Nanobody design against dTDP-4-dehydrorhamnose 3,5-epimerase

The target is dTDP-4-dehydrorhamnose 3,5-epimerase, a bacterial enzyme of rhamnose biosynthesis. Its site combines an exposed strand edge, an acidic helix and loop, and the end of the chain.

Target sequence: MEIIEPAMQATAIEGLYVITPKQVTDERGTIRELVRRSWLEERGLVSSFAQANNTLTHKGAVRGLHAEAMTKLVTVVFGRVFGAYVDIREGSATRGQVVTVEITPGTMVLVPQGVCNGFQALEESEYLYFFDREWTAGMPGSALAPLDPELGIEWPIPVDVDNRAMISEKDLNAPRYSAVRGA

Starting binder, a 125-residue nanobody: QVQLVESGGGVVQPGRSLRLSCAASGSISRIFLMGWYRQAPGKQRELVASILTKNDDTNYADSVKGRFTISRDNSKNTMYLQMNSLKPEDTAVYYCYARVRTRPLRFISVVPIYWGQGTQVTVSS

Co-folded model of the target and the binder:
Amino acid sequence: MEIIEPAMQATAIEGLYVITPKQVTDERGTIRELVRRSWLEERGLVSSFAQANNTLTHKGAVRGLHAEAMTKLVTVVFGRVFGAYVDIREGSATRGQVVTVEITPGTMVLVPQGVCNGFQALEESEYLYFFDREWTAGMPGSALAPLDPELGIEWPIPVDVDNRAMISEKDLNAPRYSAVRGA
Amino acid sequence: QVQLVESGGGVVQPGRSLRLSCAASGSISRIFLMGWYRQAPGKQRELVASILTKNDDTNYADSVKGRFTISRDNSKNTMYLQMNSLKPEDTAVYYCYARVRTRPLRFISVVPIYWGQGTQVTVSS
């Protein structure tokens, strides 16, 4: 029996944390926590989630970069993704910072409100979001072009900009970082 | 890690020119983007111009297109902003900035941004 104790690691973006959840592995497989309210509360983190989404994303597809008016806790329950995060928060000491995280089962990222979030599936993946409020059409938010060369995000699988299975028209044509107000 | 030092600011009359310089030092080998932002009193900081080190592709704010030119010298350690046909609206503190590519630490990587201290440009008669 193998036990992995929970851990939290700060990143170069203030309030963006990489979280290792508690995991117990035996001959039958692994039980992995996703949310433990008390552990998050003890660390002053958002600990109540109103909605969870699961996406099936095919290898090479990119989703993002999006910053809705919510905190997100993200992970994969199957597969492997390359996560990318950009701080566009007005007044943030870490505004303009870009962080990338390879996410596998057992790696979670807590994304504060106002930080752009996106990922590329490196294999077929089931990507899970927990939101601290319900998503609604038209809610306030921002987007950034994931291929903006000024962000310096090196997507591991080259993105064919003509292939809608890899990138949506909306995401491809999102604003560049230089167009973000107060950037 | 990276230090940026601006120079070339000053007071000039409308219609005149200035050339700003930004010297980069320290761990500069992984700089992939350099540029200028400006901030006028009581206004938000805005992009002026940027340049990618790989291919010298440039990006300009609409308010400066055709008047300002960003360039780098062959050493890759100094960036310039040639500012022609200056207007009172160009009065601001001009900040040099750079983005740097770092090696991943385990499964996490960062694209840091560095700023200079700023240089004042004042356009008045």

Every structure and effect here is computed rather than measured, with outcomes resting on how a predicted interface is rated. Numbering is sequential along each chain, not by an antibody scheme. Target residues are labelled as such, and all others belong to the binder, whose binding loops are CDR1, CDR2 and CDR3. Each mutant is made from and compared with the current lead, the best design so far, which changes only when a mutant improves on it.

1. Q: Asn59 in CDR2 hydrogen-bonds to target Ser178. Phe107 in CDR3 rests against target Val18 and Val101 and pairs its backbone with target Glu102. Would you expect N59D/F107Y to destabilise the complex?
A: Yes, the complex is likely destabilised. Tyr107 keeps the old contacts, but Asp59 only grazes target Arg176 and Ser178, and Ser50 loses its hydrogen bond to target Glu150. A new carboxylate may suit this acidic neighbourhood poorly, though neither replacement is tested alone.

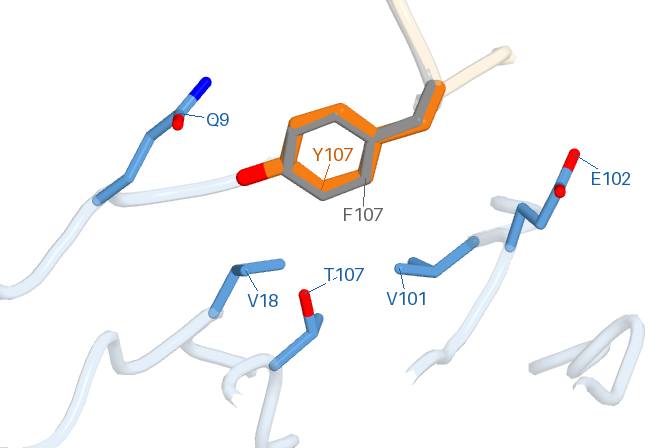
F107Y beside target Val18, Val101 and Glu102, with the old side chain gray, the new one orange and target residues blue. Only one of the repeated predictions is pictured each time, with dashes for its possible hydrogen bonds; the text follows the consensus of the predictions, so the two can differ.

2. Q: Leu33 in CDR1 lies against target Glu150. Is it true, as my colleague thinks, that the L33N mutant should bind more poorly than the current lead?
A: Yes, predicted binding is far poorer. The binder can no longer be placed reliably. Leucine probably covers the hydrocarbon stem of the glutamate in a way that polar asparagine cannot.

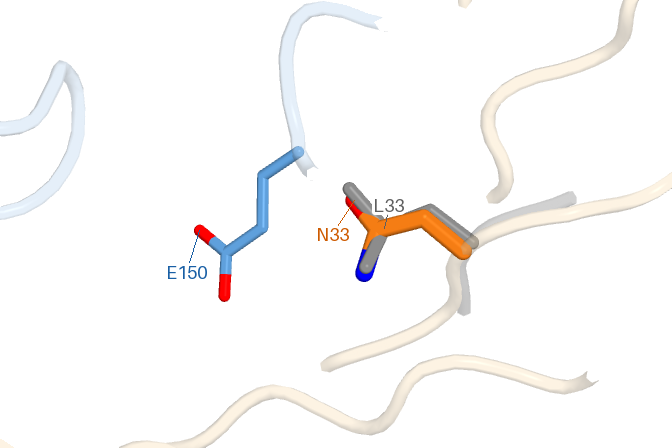
L33N beside target Glu150.

3. Q: Val110 in CDR3 touches target Ala12. After V110T, how well does this binder bind?
A: Probably about as well as before, according to the prediction, so the replacement is not kept. Thr110 still meets target Ala12, presumably because threonine shares valine's branched shape.

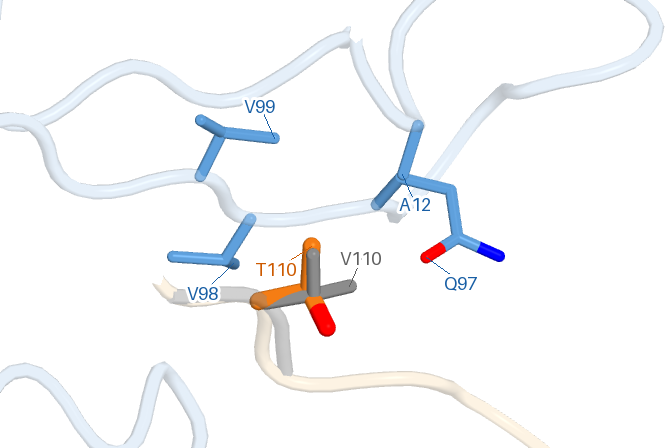
V110T with target Ala12, Gln97, Val98 and Val99.

4. Q: Leu33 contacts target Glu150, while Arg99 in CDR3 hydrogen-bonds to the backbone of target Gly96 and Glu150. What does L33R/R99N do to the strength of the complex?
A: It greatly weakens the modelled complex, leaving no dependable arrangement. Asparagine is probably too short to bridge the two target segments, though losing Leu33 could be enough, as in mutant 2.

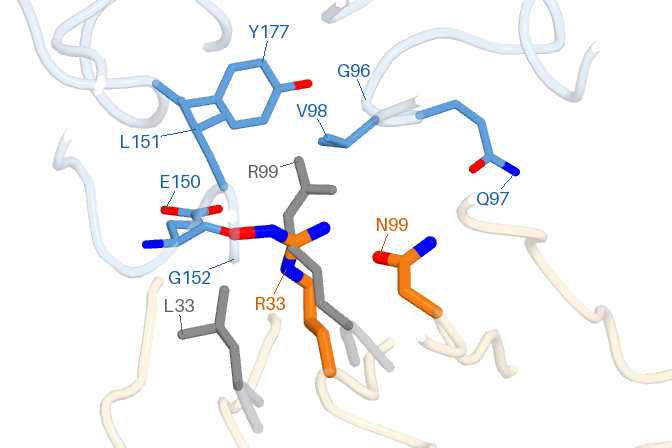
L33R/R99N with target Gly96, Glu150 and their neighbours.

5. Q: Asn59 bonds to target Ser178, Arg99 bridges target Gly96 and Glu150, and Ile108 in CDR3 touches target Val18 and Val101. If N59H/R99I/I108L were adopted, would it be worth keeping?
A: No, predicted binding declines sharply, and the binder's position becomes uncertain. Isoleucine cannot make arginine's side-chain hydrogen bonds, a plausible cause that cannot be separated from the other replacements.

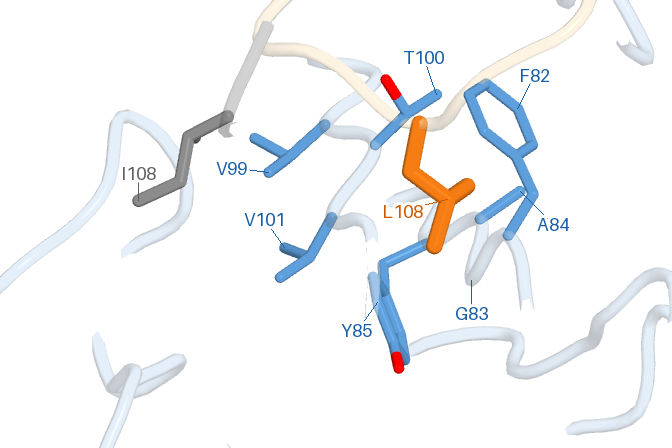
I108L laid onto the current lead's pose, near target Val99, Thr100 and Val101.

6. Q: Phe107 covers target Val18 and Val101, and Val110 meets target Ala12. Is binding lost with F107H/V110P?
A: Yes, computed binding declines. His107 keeps the backbone bond to target Glu102 but leaves both valines, and Pro110 only brushes target Ala12, Val98 and Val99. Framework contacts with target Gly182 and Ala183 also go. Histidine may be too polar here, and proline may distort the CDR3 strand.

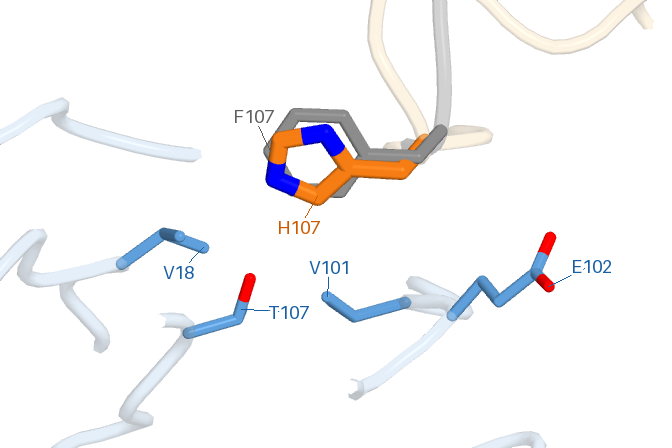
F107H with target Val18, Val101 and Glu102.

7. Q: Arg101 in CDR3 forms a salt bridge with target Glu154 and hydrogen-bonds to the backbone of target Gly152. Would you expect R101E to destabilise the complex?
A: Yes, the complex is likely destabilised. Both interactions vanish, and Glu101 sits close to the like charge of target Glu154. Trading attraction for repulsion is the probable cause.

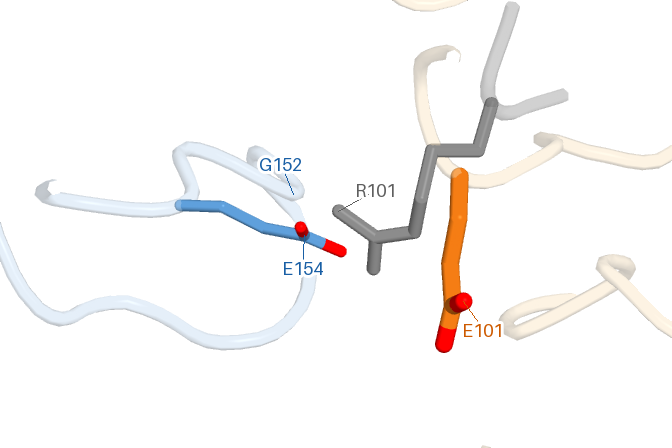
R101E beside target Gly152 and Glu154.

8. Q: Thr102 in CDR3 has no lasting contact with the target. My colleague expects the T102E mutant to bind more poorly than the current lead. Do you agree?
A: No, it is predicted to bind more strongly and becomes the current lead. Glu102 makes no lasting contact either. Elsewhere, Ile113 gains contact with target Gly96, while Phe107 loses target Val101. These contacts do not readily explain the gain.

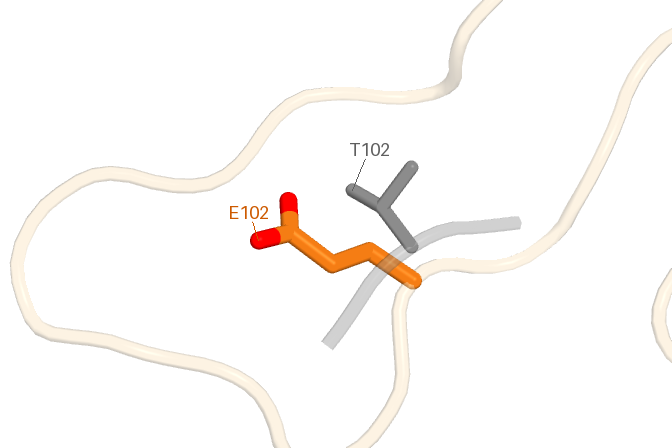
T102E, with no target residue near enough to draw.

9. Q: Phe32 in CDR1 lies across target Glu150, Leu151 and Gly152, Leu52 in CDR2 touches target Pro149, and Arg101 holds target Gly152 and Glu154. After F32R/L52Y/R101I, how well does this binder bind?
A: It is predicted to bind far less well, with no trustworthy placement. Two nonpolar contacts are altered and a salt bridge becomes impossible, all on one patch, so any of the three may contribute.

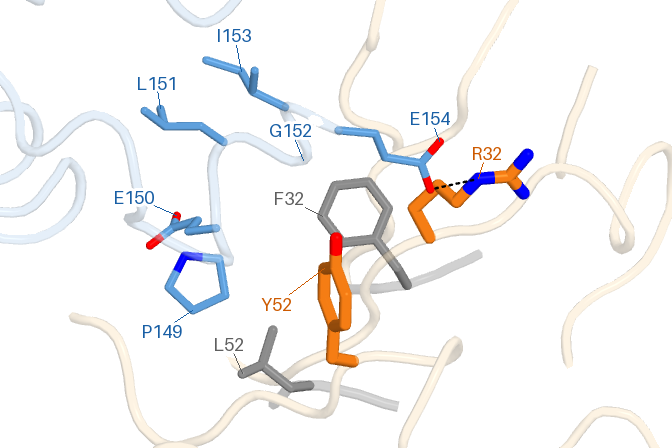
F32R/L52Y along target Pro149 to Glu154.

10. Q: Phe107 now touches target Val18, Glu102 and Thr107, Ser109 pairs its backbone with target Thr100, and Val110 meets target Ala12. What does F107I/S109T/V110T do to the strength of the complex?
A: It strengthens the modelled complex, and all three replacements are carried forward. Ile107 rests on target Val101 and Glu102, while both backbone pairings and the contact with target Ala12 persist. Asn59 loses its bond to target Ser178. Isoleucine and threonine branch at the beta carbon and favor extended strands, which may steady this stretch. V110T alone was neutral, hinting at the other two or the combination.

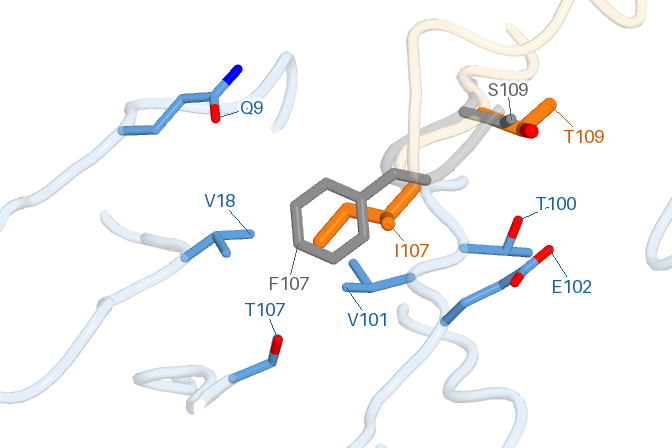
F107I/S109T with target Val18, Thr100, Val101 and Glu102.

11. Q: Arg99 bridges target Gly96 and Glu150. Further along CDR3, Val111 meets target Val98 through both backbone and side chain, and Ile113 touches target Gly96. Would R99S/V111L/I113S be worth keeping for binding purposes?
A: No, expected binding falls steeply, and no reliable arrangement emerges. The serines probably lack the reach and bulk of the residues they replace. Arg99 is again among the losses, though again not alone.

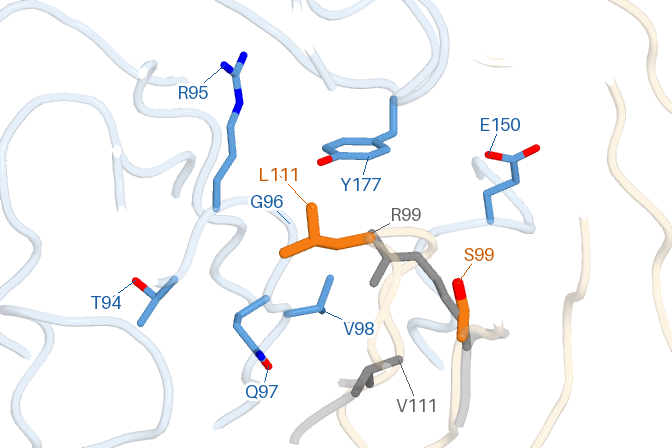
R99S/V111L laid onto the current lead's pose, with target Gly96, Val98 and Glu150.

12. Q: Ser50 in CDR2 hydrogen-bonds to target Glu150, which Tyr97 in CDR3 just grazes, and Ile107 contacts target Val101 and Glu102. Is binding lost with S50N/Y97R/I107F?
A: Yes, predicted binding declines greatly. Asn50 keeps the hydrogen bond and Phe107 adds contact with target Val18 and Thr107, but Arg97 only skims target Tyr177. Framework Gln44 and Leu47 lose their hold on target Arg181, Gly182 and Ser178. Arginine may unsettle this flank, and restoring Phe107 may undo part of the earlier gain.

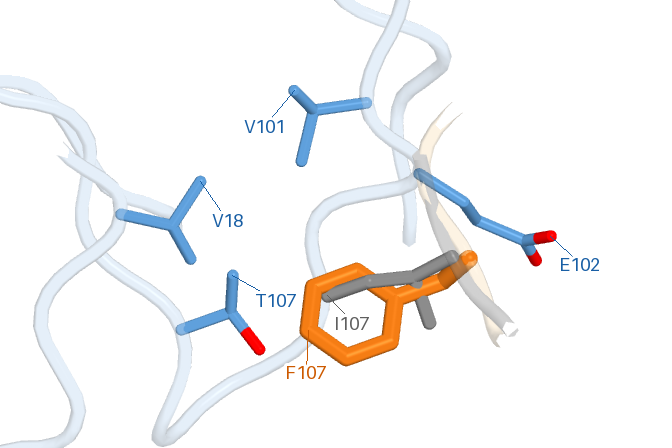
I107F with target Val18, Val101, Glu102 and Thr107.

13. Q: Tyr97 grazes target Glu150, Arg101 holds target Gly152 and Glu154, and Ile113 touches target Gly96. Would you expect Y97F/R101G/I113L to destabilise the complex?
A: Yes, it is likely destabilised severely. Leu113 still touches target Gly96, but neither Phe97 nor Gly101 keeps a stable contact. Losing the salt bridge probably matters, and glycine may also loosen the loop, though the replacements are not separated.

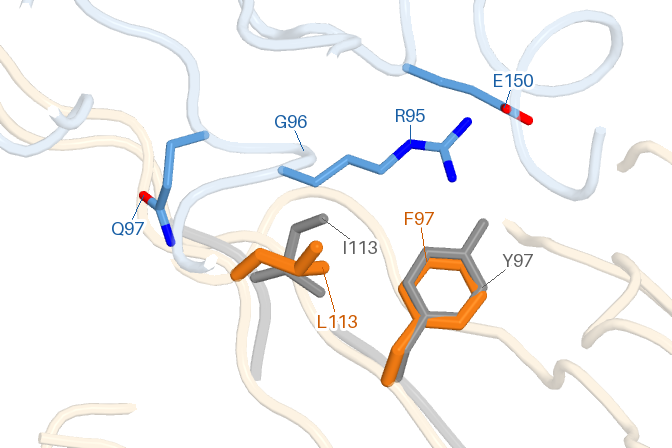
Y97F/I113L with target Gly96 and Glu150.

14. Q: Asp56 in CDR2 makes no persistent target contact. Should the D56S mutant bind more poorly, as my colleague thinks?
A: No, computed binding is comparable, and the current lead stays. Ser56 also makes no persistent contact, which probably explains why removing the charge matters little.

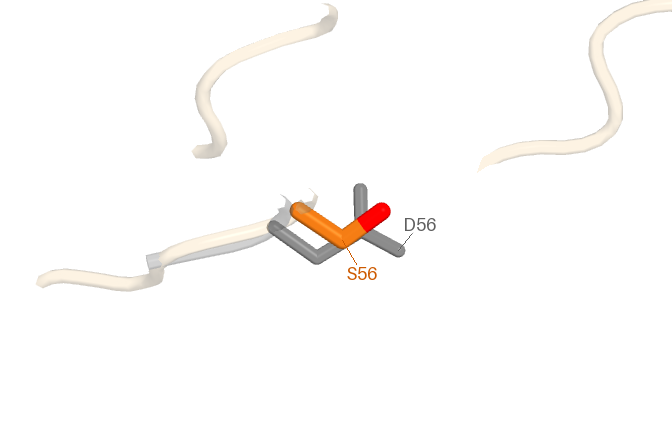
D56S, with no target residue close enough to show.

15. Q: Tyr97 grazes target Glu150, Ile108 rests on target Val18, and Ile113 meets target Gly96. After Y97R/I108L/I113L, how well does this binder bind?
A: Far less well, the prediction suggests. Arg97 skims target Tyr177, Leu108 shifts to target Thr11 and Val99, and Leu113 stays on target Gly96. Framework Tyr37 loses target Ala183. Both mutants with Arg97 shed framework contacts, which casts suspicion on it, but leucine's different branching may also fit poorly.

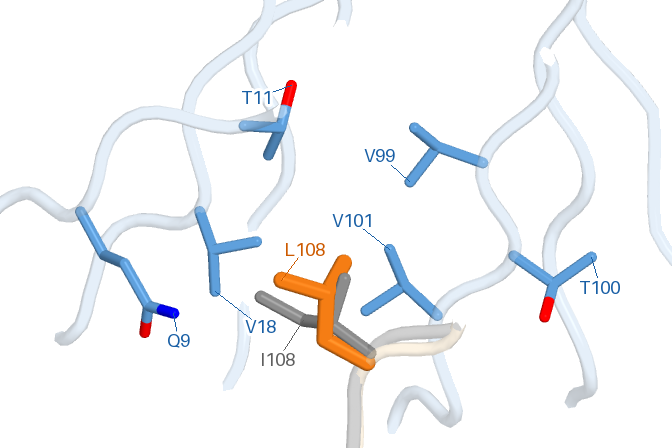
I108L with target Thr11, Val18 and Val99.

16. Q: In CDR3, Pro104 has no lasting contact, Thr110 meets target Ala12, and Pro112 brushes target Gln97. What does P104I/T110V/P112N do to the strength of the complex?
A: It weakens the modelled complex. Ile104 makes no lasting contact, Val110 keeps target Ala12, and Asn112 and Tyr97 gain hydrogen bonds to target Gln97 and Glu150, respectively. However, Arg101 no longer nestles against target Gly152, nor Ile107 against target Val101. These mixed changes leave the result unexplained, although Pro104 may help shape the loop.

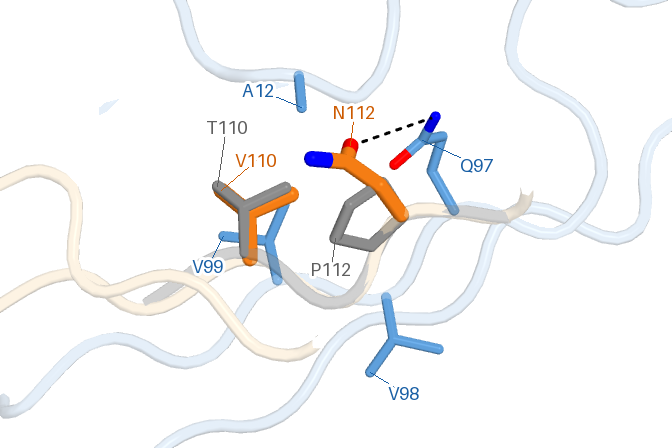
T110V/P112N with target Ala12 and Gln97.

17. Q: Val100 in CDR3 has no persistent contact, and Pro112 brushes target Gln97. If V100T/P112S were adopted, would it be worth keeping?
A: Yes, predicted binding improves, and both are kept. The binder's Thr100 makes no persistent contact, while Ser112 hydrogen-bonds to target Gln97. Tyr97 gains a hydrogen bond to target Glu150 as Ser50 loses its own, and Tyr97 and Arg99 both settle against that glutamate. CDR3 may sit better, but similar bonds arose in mutant 16, so they do not guarantee a gain.

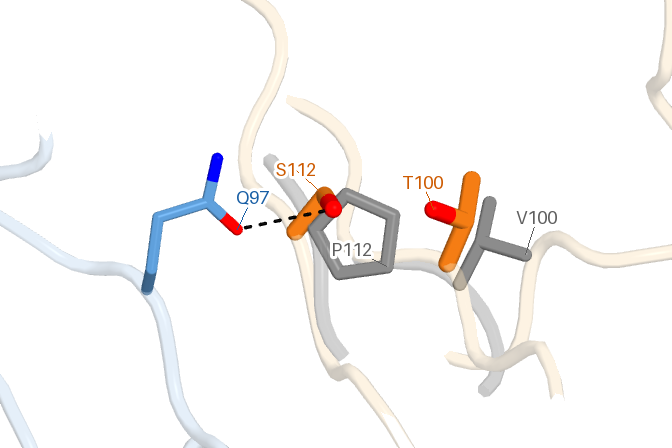
V100T/P112S with target Gln97.

The best design overall is mutant 17, which carries V100T/T102E/F107I/S109T/V110T/P112S. It is predicted to bind far better than the starting design, and its interface is modelled with confidence.

Final sequence: QVQLVESGGGVVQPGRSLRLSCAASGSISRIFLMGWYRQAPGKQRELVASILTKNDDTNYADSVKGRFTISRDNSKNTMYLQMNSLKPEDTAVYYCYARTRERPLRIITTVSIYWGQGTQVTVSS

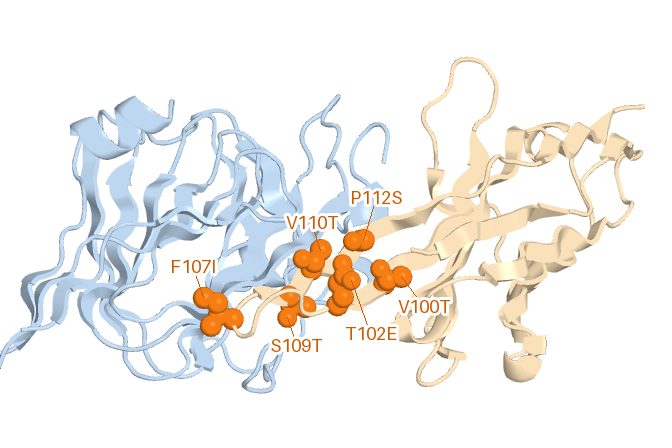
The whole final complex, with the target pale blue, the binder pale orange and side chains that differ from the start as orange spheres.

The predictions favor a CDR3 strand whose positions 107, 109 and 111 pair backbones with target Glu102, Thr100 and Val98. Beta-branched side chains appear to suit it: Ile107, Ile108, Thr109, threonine or valine at 110, and Val111. Beyond it, small polar Ser112 reaches target Gln97 and nonpolar Ile113 covers target Gly96. Glutamate at binder position 102 is also favored, despite having no steady partner.

At the acidic patch, they favor nonpolar Leu33 against target Glu150 and positive Arg101 beside target Glu154, both supported by single replacements. Combined replacements suggest also keeping Arg99 and Tyr97 as hydrogen-bond donors, and Phe32 and Leu52 as nonpolar cover. Framework Tyr37, Gln44 and Leu47 rest against the end of the target chain.

The predictions disfavor asparagine at binder position 33 and negative charge at 101. With less certainty, since these came in combinations, they also disfavor shortening Arg99, arginine at 33 or 97, leucine for the strand's beta-branched residues, and proline within that strand.